The target is a YqgE/AlgH family protein from Flavobacteriales.

Target sequence: MIYLKKGNLLISNYTLVNDLEFNRSVILLTRNDSEGSIGFVINKKSTYKICDLDNEYKDIEAKIYYGGPVSVDTIHFIHKKNSFVTGSEKITNKIYWGKDFNEIIKLIRQNKVEINDVKFFIGYSGWEHEQLERELDENSWLVLKKYNSNDIFKTQDELWKNKLISFGEKYKLWANSPENPNYN

Starting binder sequence: MEYEKYLTPQERIAMGEALALIEAPEGIEVARRSGVITPAQKARLRQIVRILEAALRRLDRDTNPGDIQRDARRRARLMELIVRRLLGE

Nothing here has been measured: all structures and all effects on binding are computed predictions.

## Variant 1: Arg85

With R85Y applied, binding to the target is predicted to be enhanced. Arg85, on the binder's helix 5, only grazes target Thr47 and Tyr48, and the tyrosine keeps just a light touch on Tyr48. Elsewhere, binder Met79 stops resting against target Asp73. An aromatic ring may suit this edge better than a flexible cation, but the contacts do not explain the gain. R85Y is carried forward.

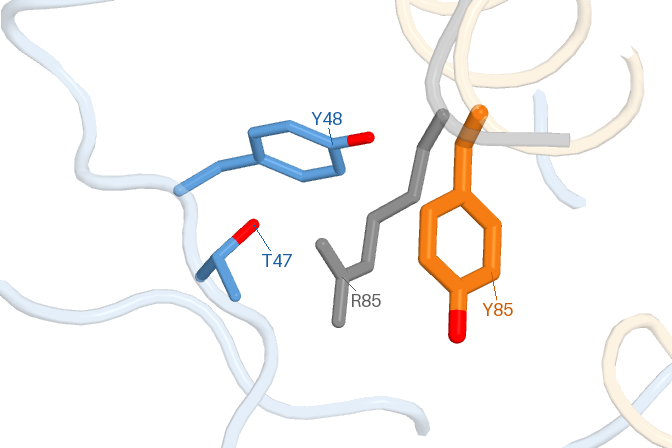
R85Y near target Thr47 and Tyr48, with the old side chain gray, the new one orange and target residues blue. The close-ups each come from a single predicted structure, whose polar contacts are dashed; the discussion ignores those that don't recur across predictions.

## Variant 2: Arg75, Leu78 and Met79

Relative to the best design so far, R75S+L78Y+M79Y greatly weakens the predicted association. On helix 5, Arg75 forms a salt bridge with target Asp73 and a hydrogen bond with Thr74. Leu78 nestles against target Leu53, Asp73, Ile75 and Ile122, while Met79 is peripheral. The variant cannot be placed reliably on the target. Serine gives up the charge and tyrosine may crowd a largely aliphatic patch, but the effects cannot be separated. All three are dropped.

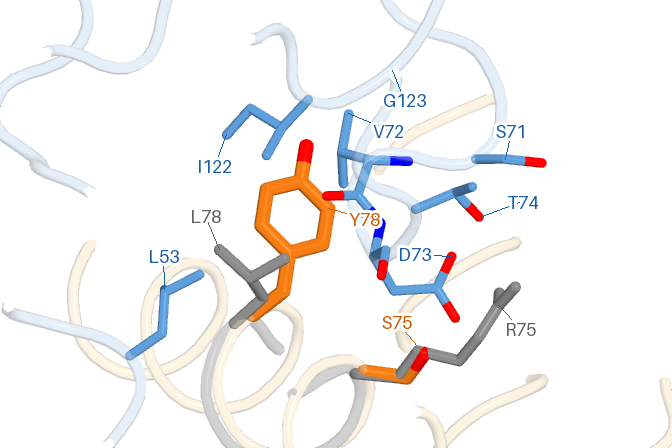
L78Y and R75S, overlaid on the earlier pose, with target Leu53, Asp73, Thr74 and Ile122.

## Variant 3: Met15, Ile28 and Arg70

The binder is altered by M15L+I28R+R70H, and its modelled grip loosens sharply. Met15 on helix 2 lies against target Asp73. Ile28 on helix 3 meets target Tyr66 and makes a backbone hydrogen bond with Glu21, and Arg70 on helix 5 pairs with target Glu56. No dependable pose emerges, so the new contacts are unknown and this variant singles out no cause. It is set aside.

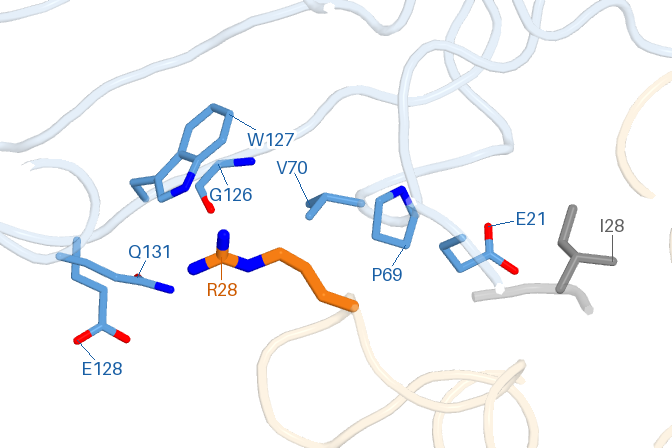
I28R, overlaid on the earlier pose, with target Glu21, Pro69, Val70 and Trp127.

## Variant 4: Ile28, Glu29 and Asp67

Predicted affinity for I28H+E29N+D67L is severely compromised. Binder Ile28 and Glu29 both make backbone hydrogen bonds with target Glu21, and Asp67 on helix 5 hydrogen-bonds to target Asn102. The variant's placement is uncertain. Histidine makes a nonpolar contact with target Tyr66 more polar, and leucine has no side-chain group to bond with Asn102; either could contribute. None of the substitutions is kept.

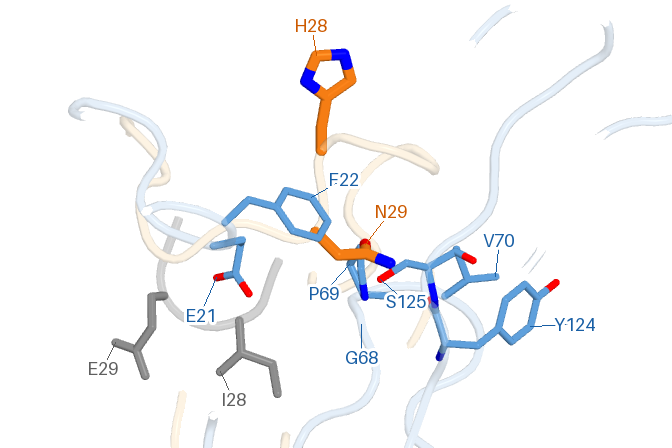
E29N and I28H, overlaid on the earlier pose, with target Glu21, Pro69, Val70 and Tyr124.

## Variant 5: Arg75

With R75H applied, binding is expected to be greatly reduced. Binder Arg75 lies along target Asp73 and Thr74, pairing with the first and hydrogen-bonding to the second. This single change leaves the complex without a trustworthy pose. Histidine is shorter and mostly neutral, so it probably cannot supply the reach and charge this acidic loop favors. Arg75 stays.

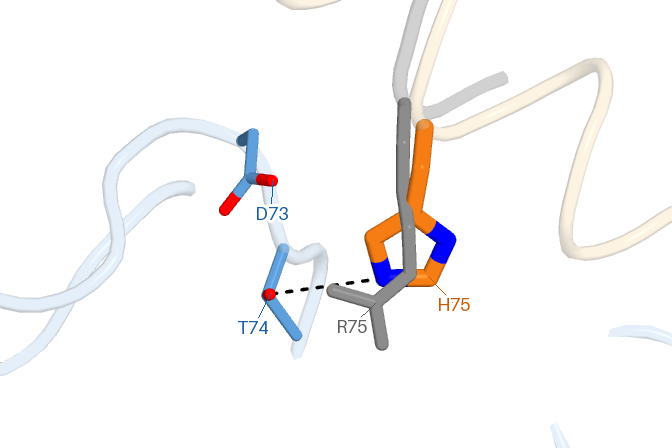
R75H with target Asp73 and Thr74.

## Variant 6: Arg70

Compared with the best design so far, R70H weakens the modelled association by a wide margin. Binder Arg70 forms a salt bridge with target Glu56, despite lying near the like charge of target Arg109. His70 offers Glu56 only a hydrogen bond, and binder Met79 regains its contact with target Asp73 without making up the loss. The ion pair appears to be what matters, and losing it could alone account for the result of variant 3. Arg70 stays.

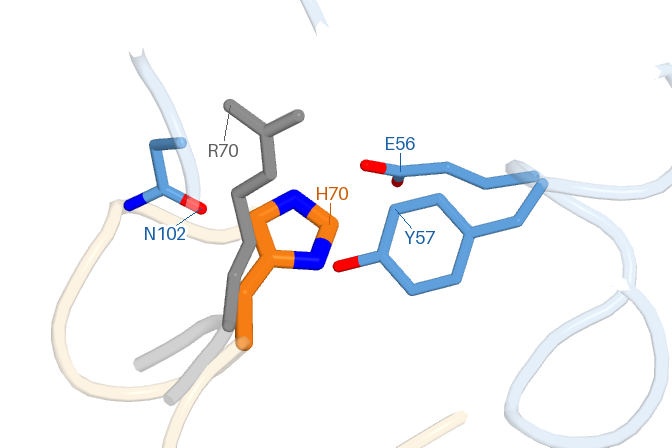
R70H with target Glu56, Tyr57 and Asn102.

## Variant 7: Asp67

D67G alters the binder, and its predicted hold becomes much looser. Binder Asp67 sits against target Asn102 and hydrogen-bonds to it, although the negative target Asp100 is close. Glycine makes no lasting contact, and binder Glu23 also parts from target Val70. The lost hydrogen bond probably outweighs any relief of repulsion, and glycine may destabilize the helix as well. Asp67 is retained.

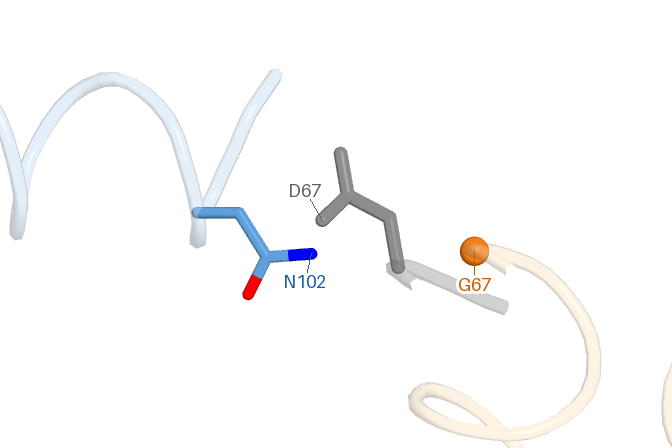
D67G with target Asn102.

## Variant 8: Glu26

Computed affinity for E26G is improved. Position 26 lies in the loop between the binder's helices 2 and 3, and either residue only brushes target Glu21 and Pro69. The changes come nearby: binder Ile28 gains contact with target Val72, while binder Glu23 loses its hydrogen bond to the backbone of target Ser71. Glycine may let the loop settle differently, and it removes a negative charge near Glu21. E26G joins R85Y in the best design so far.

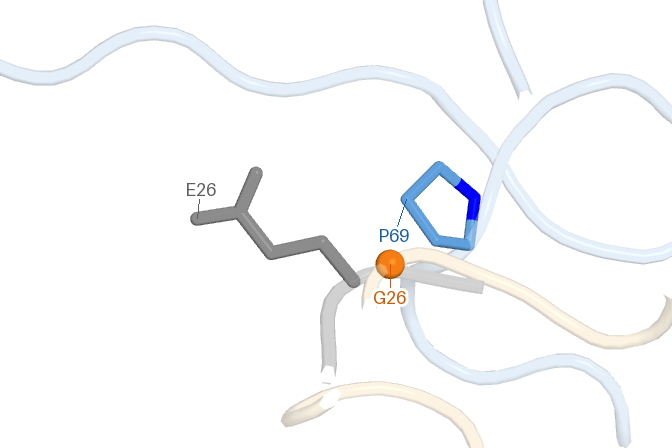
E26G with target Pro69.

## Variant 9: Asp67

With D67T applied, predicted binding falls steeply. Threonine only skims target Asn102, without the hydrogen bond that binder Asp67 makes, and binder Arg75 lies less closely against target Thr74. Glycine and threonine both forfeit that bond, which suggests that the carboxylate's geometry matters and that a small polar group is not enough. D67T is dropped.

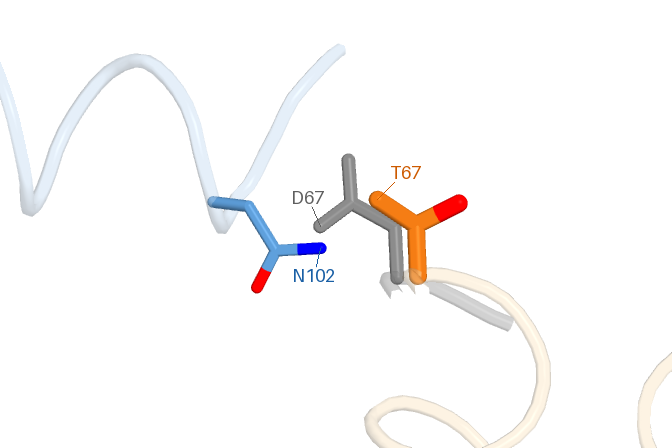
D67T with target Asn102.

## Variant 10: Arg70

Relative to the best design so far, which now includes Gly26, R70H greatly weakens the predicted association. Histidine both touches and hydrogen-bonds to target Glu56, but the salt bridge is gone. Binder Glu23 recovers its bond to the backbone of target Ser71, while binder Arg75 loses some contact with target Thr74. The same result in both backgrounds supports a need for positive charge here, and Arg70 remains.

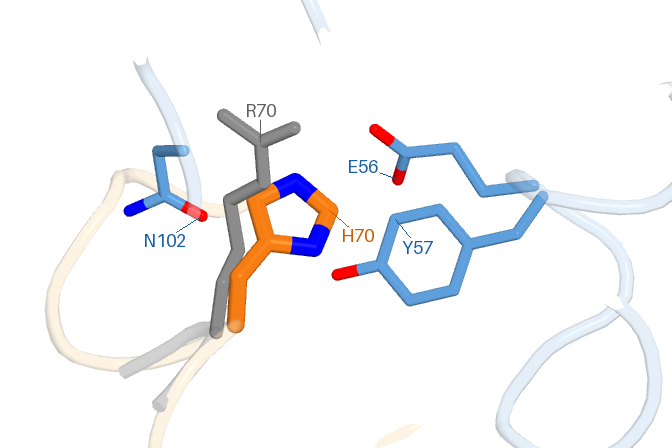
R70H with target Glu56, Tyr57 and Asn102.

## Variant 11: Glu23, Ile28 and Arg74

The binder takes E23L+I28E+R74E, and its modelled grip slackens drastically. Glu23 on helix 2 rests on target Val70, and Ile28 on target Tyr66 and Val72. Arg74 on helix 5 lies against target Tyr57 and Phe101 and hydrogen-bonds to Tyr57 and Asn102. No reliable pose is found. Putting an acid on a nonpolar patch and reversing a charge facing an acidic region are both plausible causes, though neither is isolated. The set is discarded.

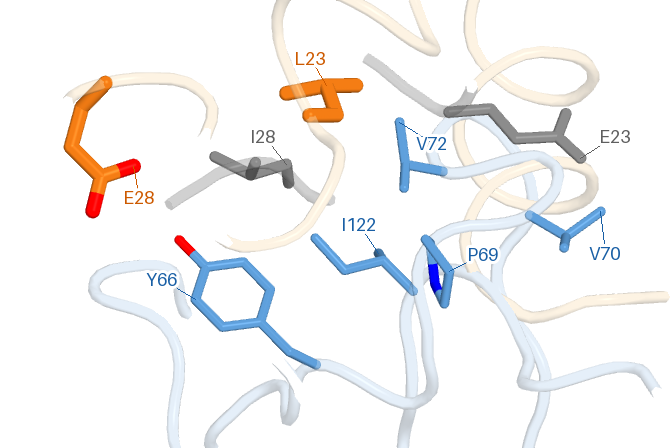
I28E and E23L, overlaid on the earlier pose, with target Tyr66, Val70 and Val72.

## Variant 12: Tyr85

Expected affinity for Y85W is compromised. Binder Tyr85 lightly touches target Tyr48 and Tyr66, whereas tryptophan grazes only Tyr48. Binder Ile28 loses target Val72 and binder Arg33 loses target Leu20, although binder Glu23 regains its bond to target Ser71. The larger ring may shift the binder slightly, so aromatic character alone does not seem sufficient. Tyr85 is kept.

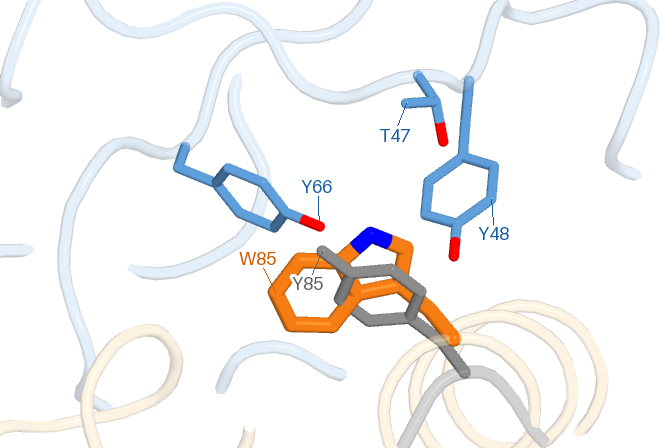
Y85W with target Thr47, Tyr48 and Tyr66.

## Variant 13: Leu21, Pro25 and Glu80

With L21I+P25A+E80L applied, modelled binding is enhanced. Binder positions 21 and 25 on helix 2 and position 80 on helix 5 make no persistent target contact before or after. Yet binder Arg74 now reaches target Ile75, and binder Arg77 lies against target Asp54 and forms a salt bridge with it. The effect is presumably indirect, through the binder's helix packing or its reduced negative charge, and no one substitution can be credited. All three are carried forward.

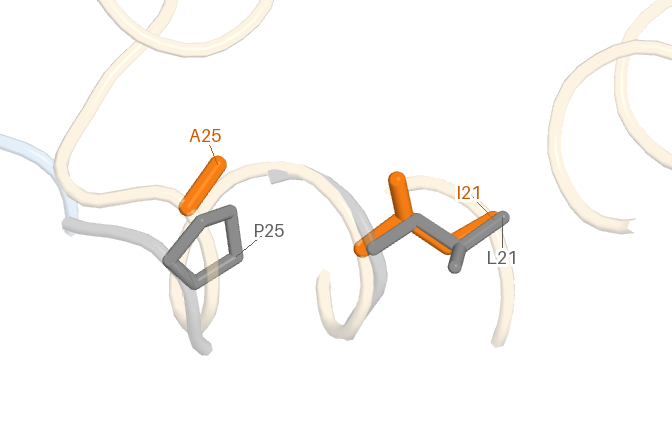
L21I and P25A, with no target residue near enough to be drawn.

## Variant 14: Glu23

Against the best design so far, E23Y leaves the predicted association about the same. Binder Glu23 rests on target Val70, and tyrosine keeps that contact while extending to Pro69. A ring is compatible with this nonpolar stretch of loop, but the added surface brings no clear benefit. Glu23 stays.

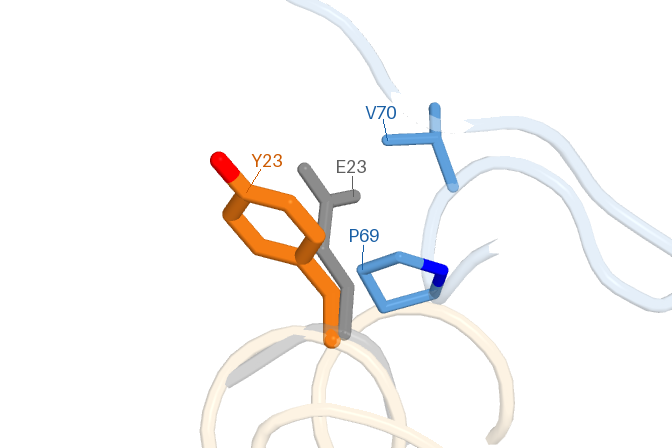
E23Y with target Pro69 and Val70.

## Variant 15: Arg75, Leu78 and Leu81

The binder is altered by R75Y+L78Q+L81I, and its computed grip is loosened severely. On helix 5, Arg75 engages target Asp73 and Thr74, Leu78 fits against Asp73, Ile75 and Ile122, and Leu81 covers Leu53. The variant has no well-defined pose. It removes a charge, puts an amide against aliphatic side chains and adds a β-branched residue to the helix, any of which may hurt. None is adopted.

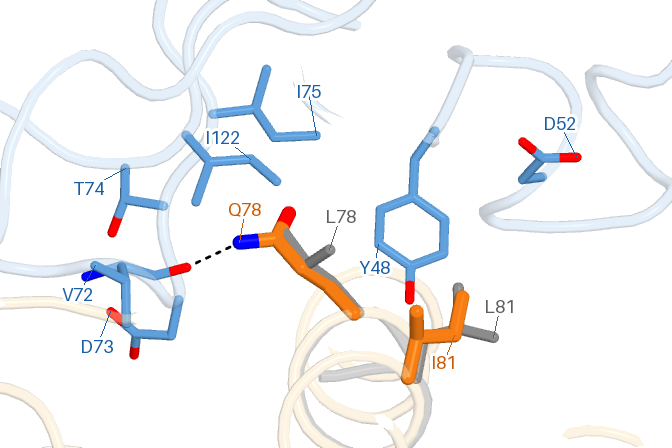
L78Q and L81I with target Tyr48, Asp73, Ile75 and Ile122.

## Variant 16: Arg75

Predicted affinity for R75Y alone is compromised. Tyrosine still lies along target Asp73 and Thr74, but without the salt bridge or hydrogen bond. Binder Asp71 bonds to target Asn102 in place of binder Asp67, and binder Met79 returns to target Asp73. Binder Arg74 loses its bond to target Tyr57 and its contact with Ile75.

Tyrosine's bulk may preserve enough contact to make it less costly than histidine, though neither replaces arginine. The loss is also milder than in variant 15, implicating L78Q, L81I or both there. Arg75 is retained.

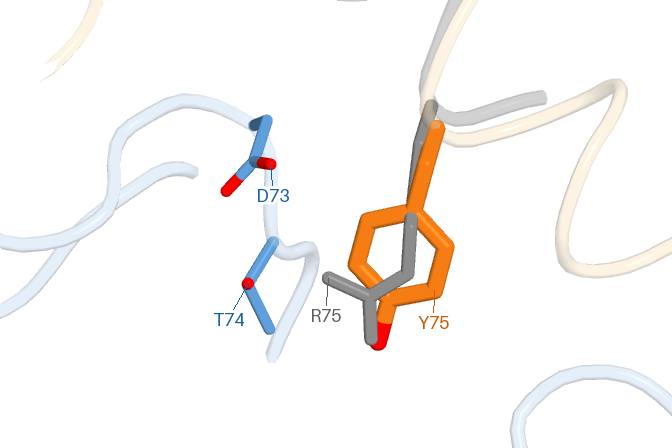
R75Y with target Asp73 and Thr74.

## The design and its target

The best design overall is variant 13, which carries L21I+P25A+E26G+E80L+R85Y. It is predicted to bind far better than the starting design, with a confidently modelled interface.

Final binder sequence: MEYEKYLTPQERIAMGEALAIIEAAGGIEVARRSGVITPAQKARLRQIVRILEAALRRLDRDTNPGDIQRDARRRARLMLLIVRYLLGE

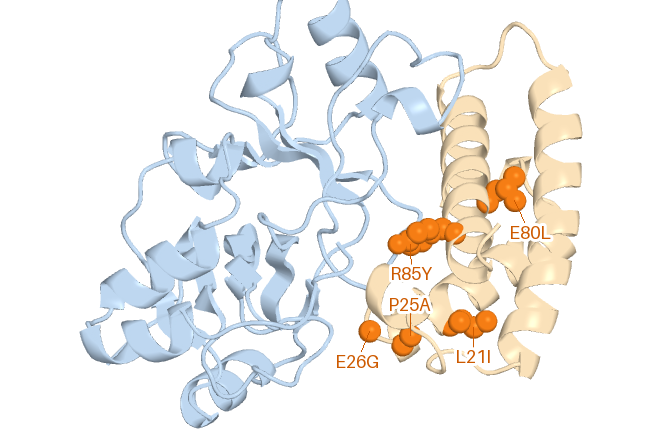
The final complex, with the target pale blue, the binder pale orange and the side chains that differ from the start as orange spheres.

The predictions favor keeping the polar face of the binder's helix 5. Single substitutions give the firmest evidence: arginine at 70 for target Glu56, arginine at 75 for target Asp73 and Thr74, and aspartate at 67 for target Asn102. Binder Arg73 and Arg77 add salt bridges to target Glu56 and Asp54, and binder Arg74 spans target Tyr57, Ile75, Phe101 and Asn102, though these arginines are not tested individually.

The modelled interface also uses aliphatic side chains: binder Leu78 against target Ile75 and Ile122, binder Leu81 against target Leu53, and binder Leu19, Ile22, Ile28 and Ile82 around target Val72. Polar or bulky replacements at binder positions 28 and 78 appear only in combinations that fare very poorly, which argues for caution without proving their individual cost.

The room for predicted improvement lies at the rim and away from the interface. Tyrosine is favored over arginine or tryptophan at binder position 85, glycine over glutamate at 26, and Ile21, Ala25 and Leu80 as a set, while position 23 accepts glutamate or tyrosine. Above all, the predictions favor avoiding neutral replacements for binder Arg70 and Arg75, even ones that keep contact, and any replacement for Asp67 that gives up its hydrogen bond to target Asn102.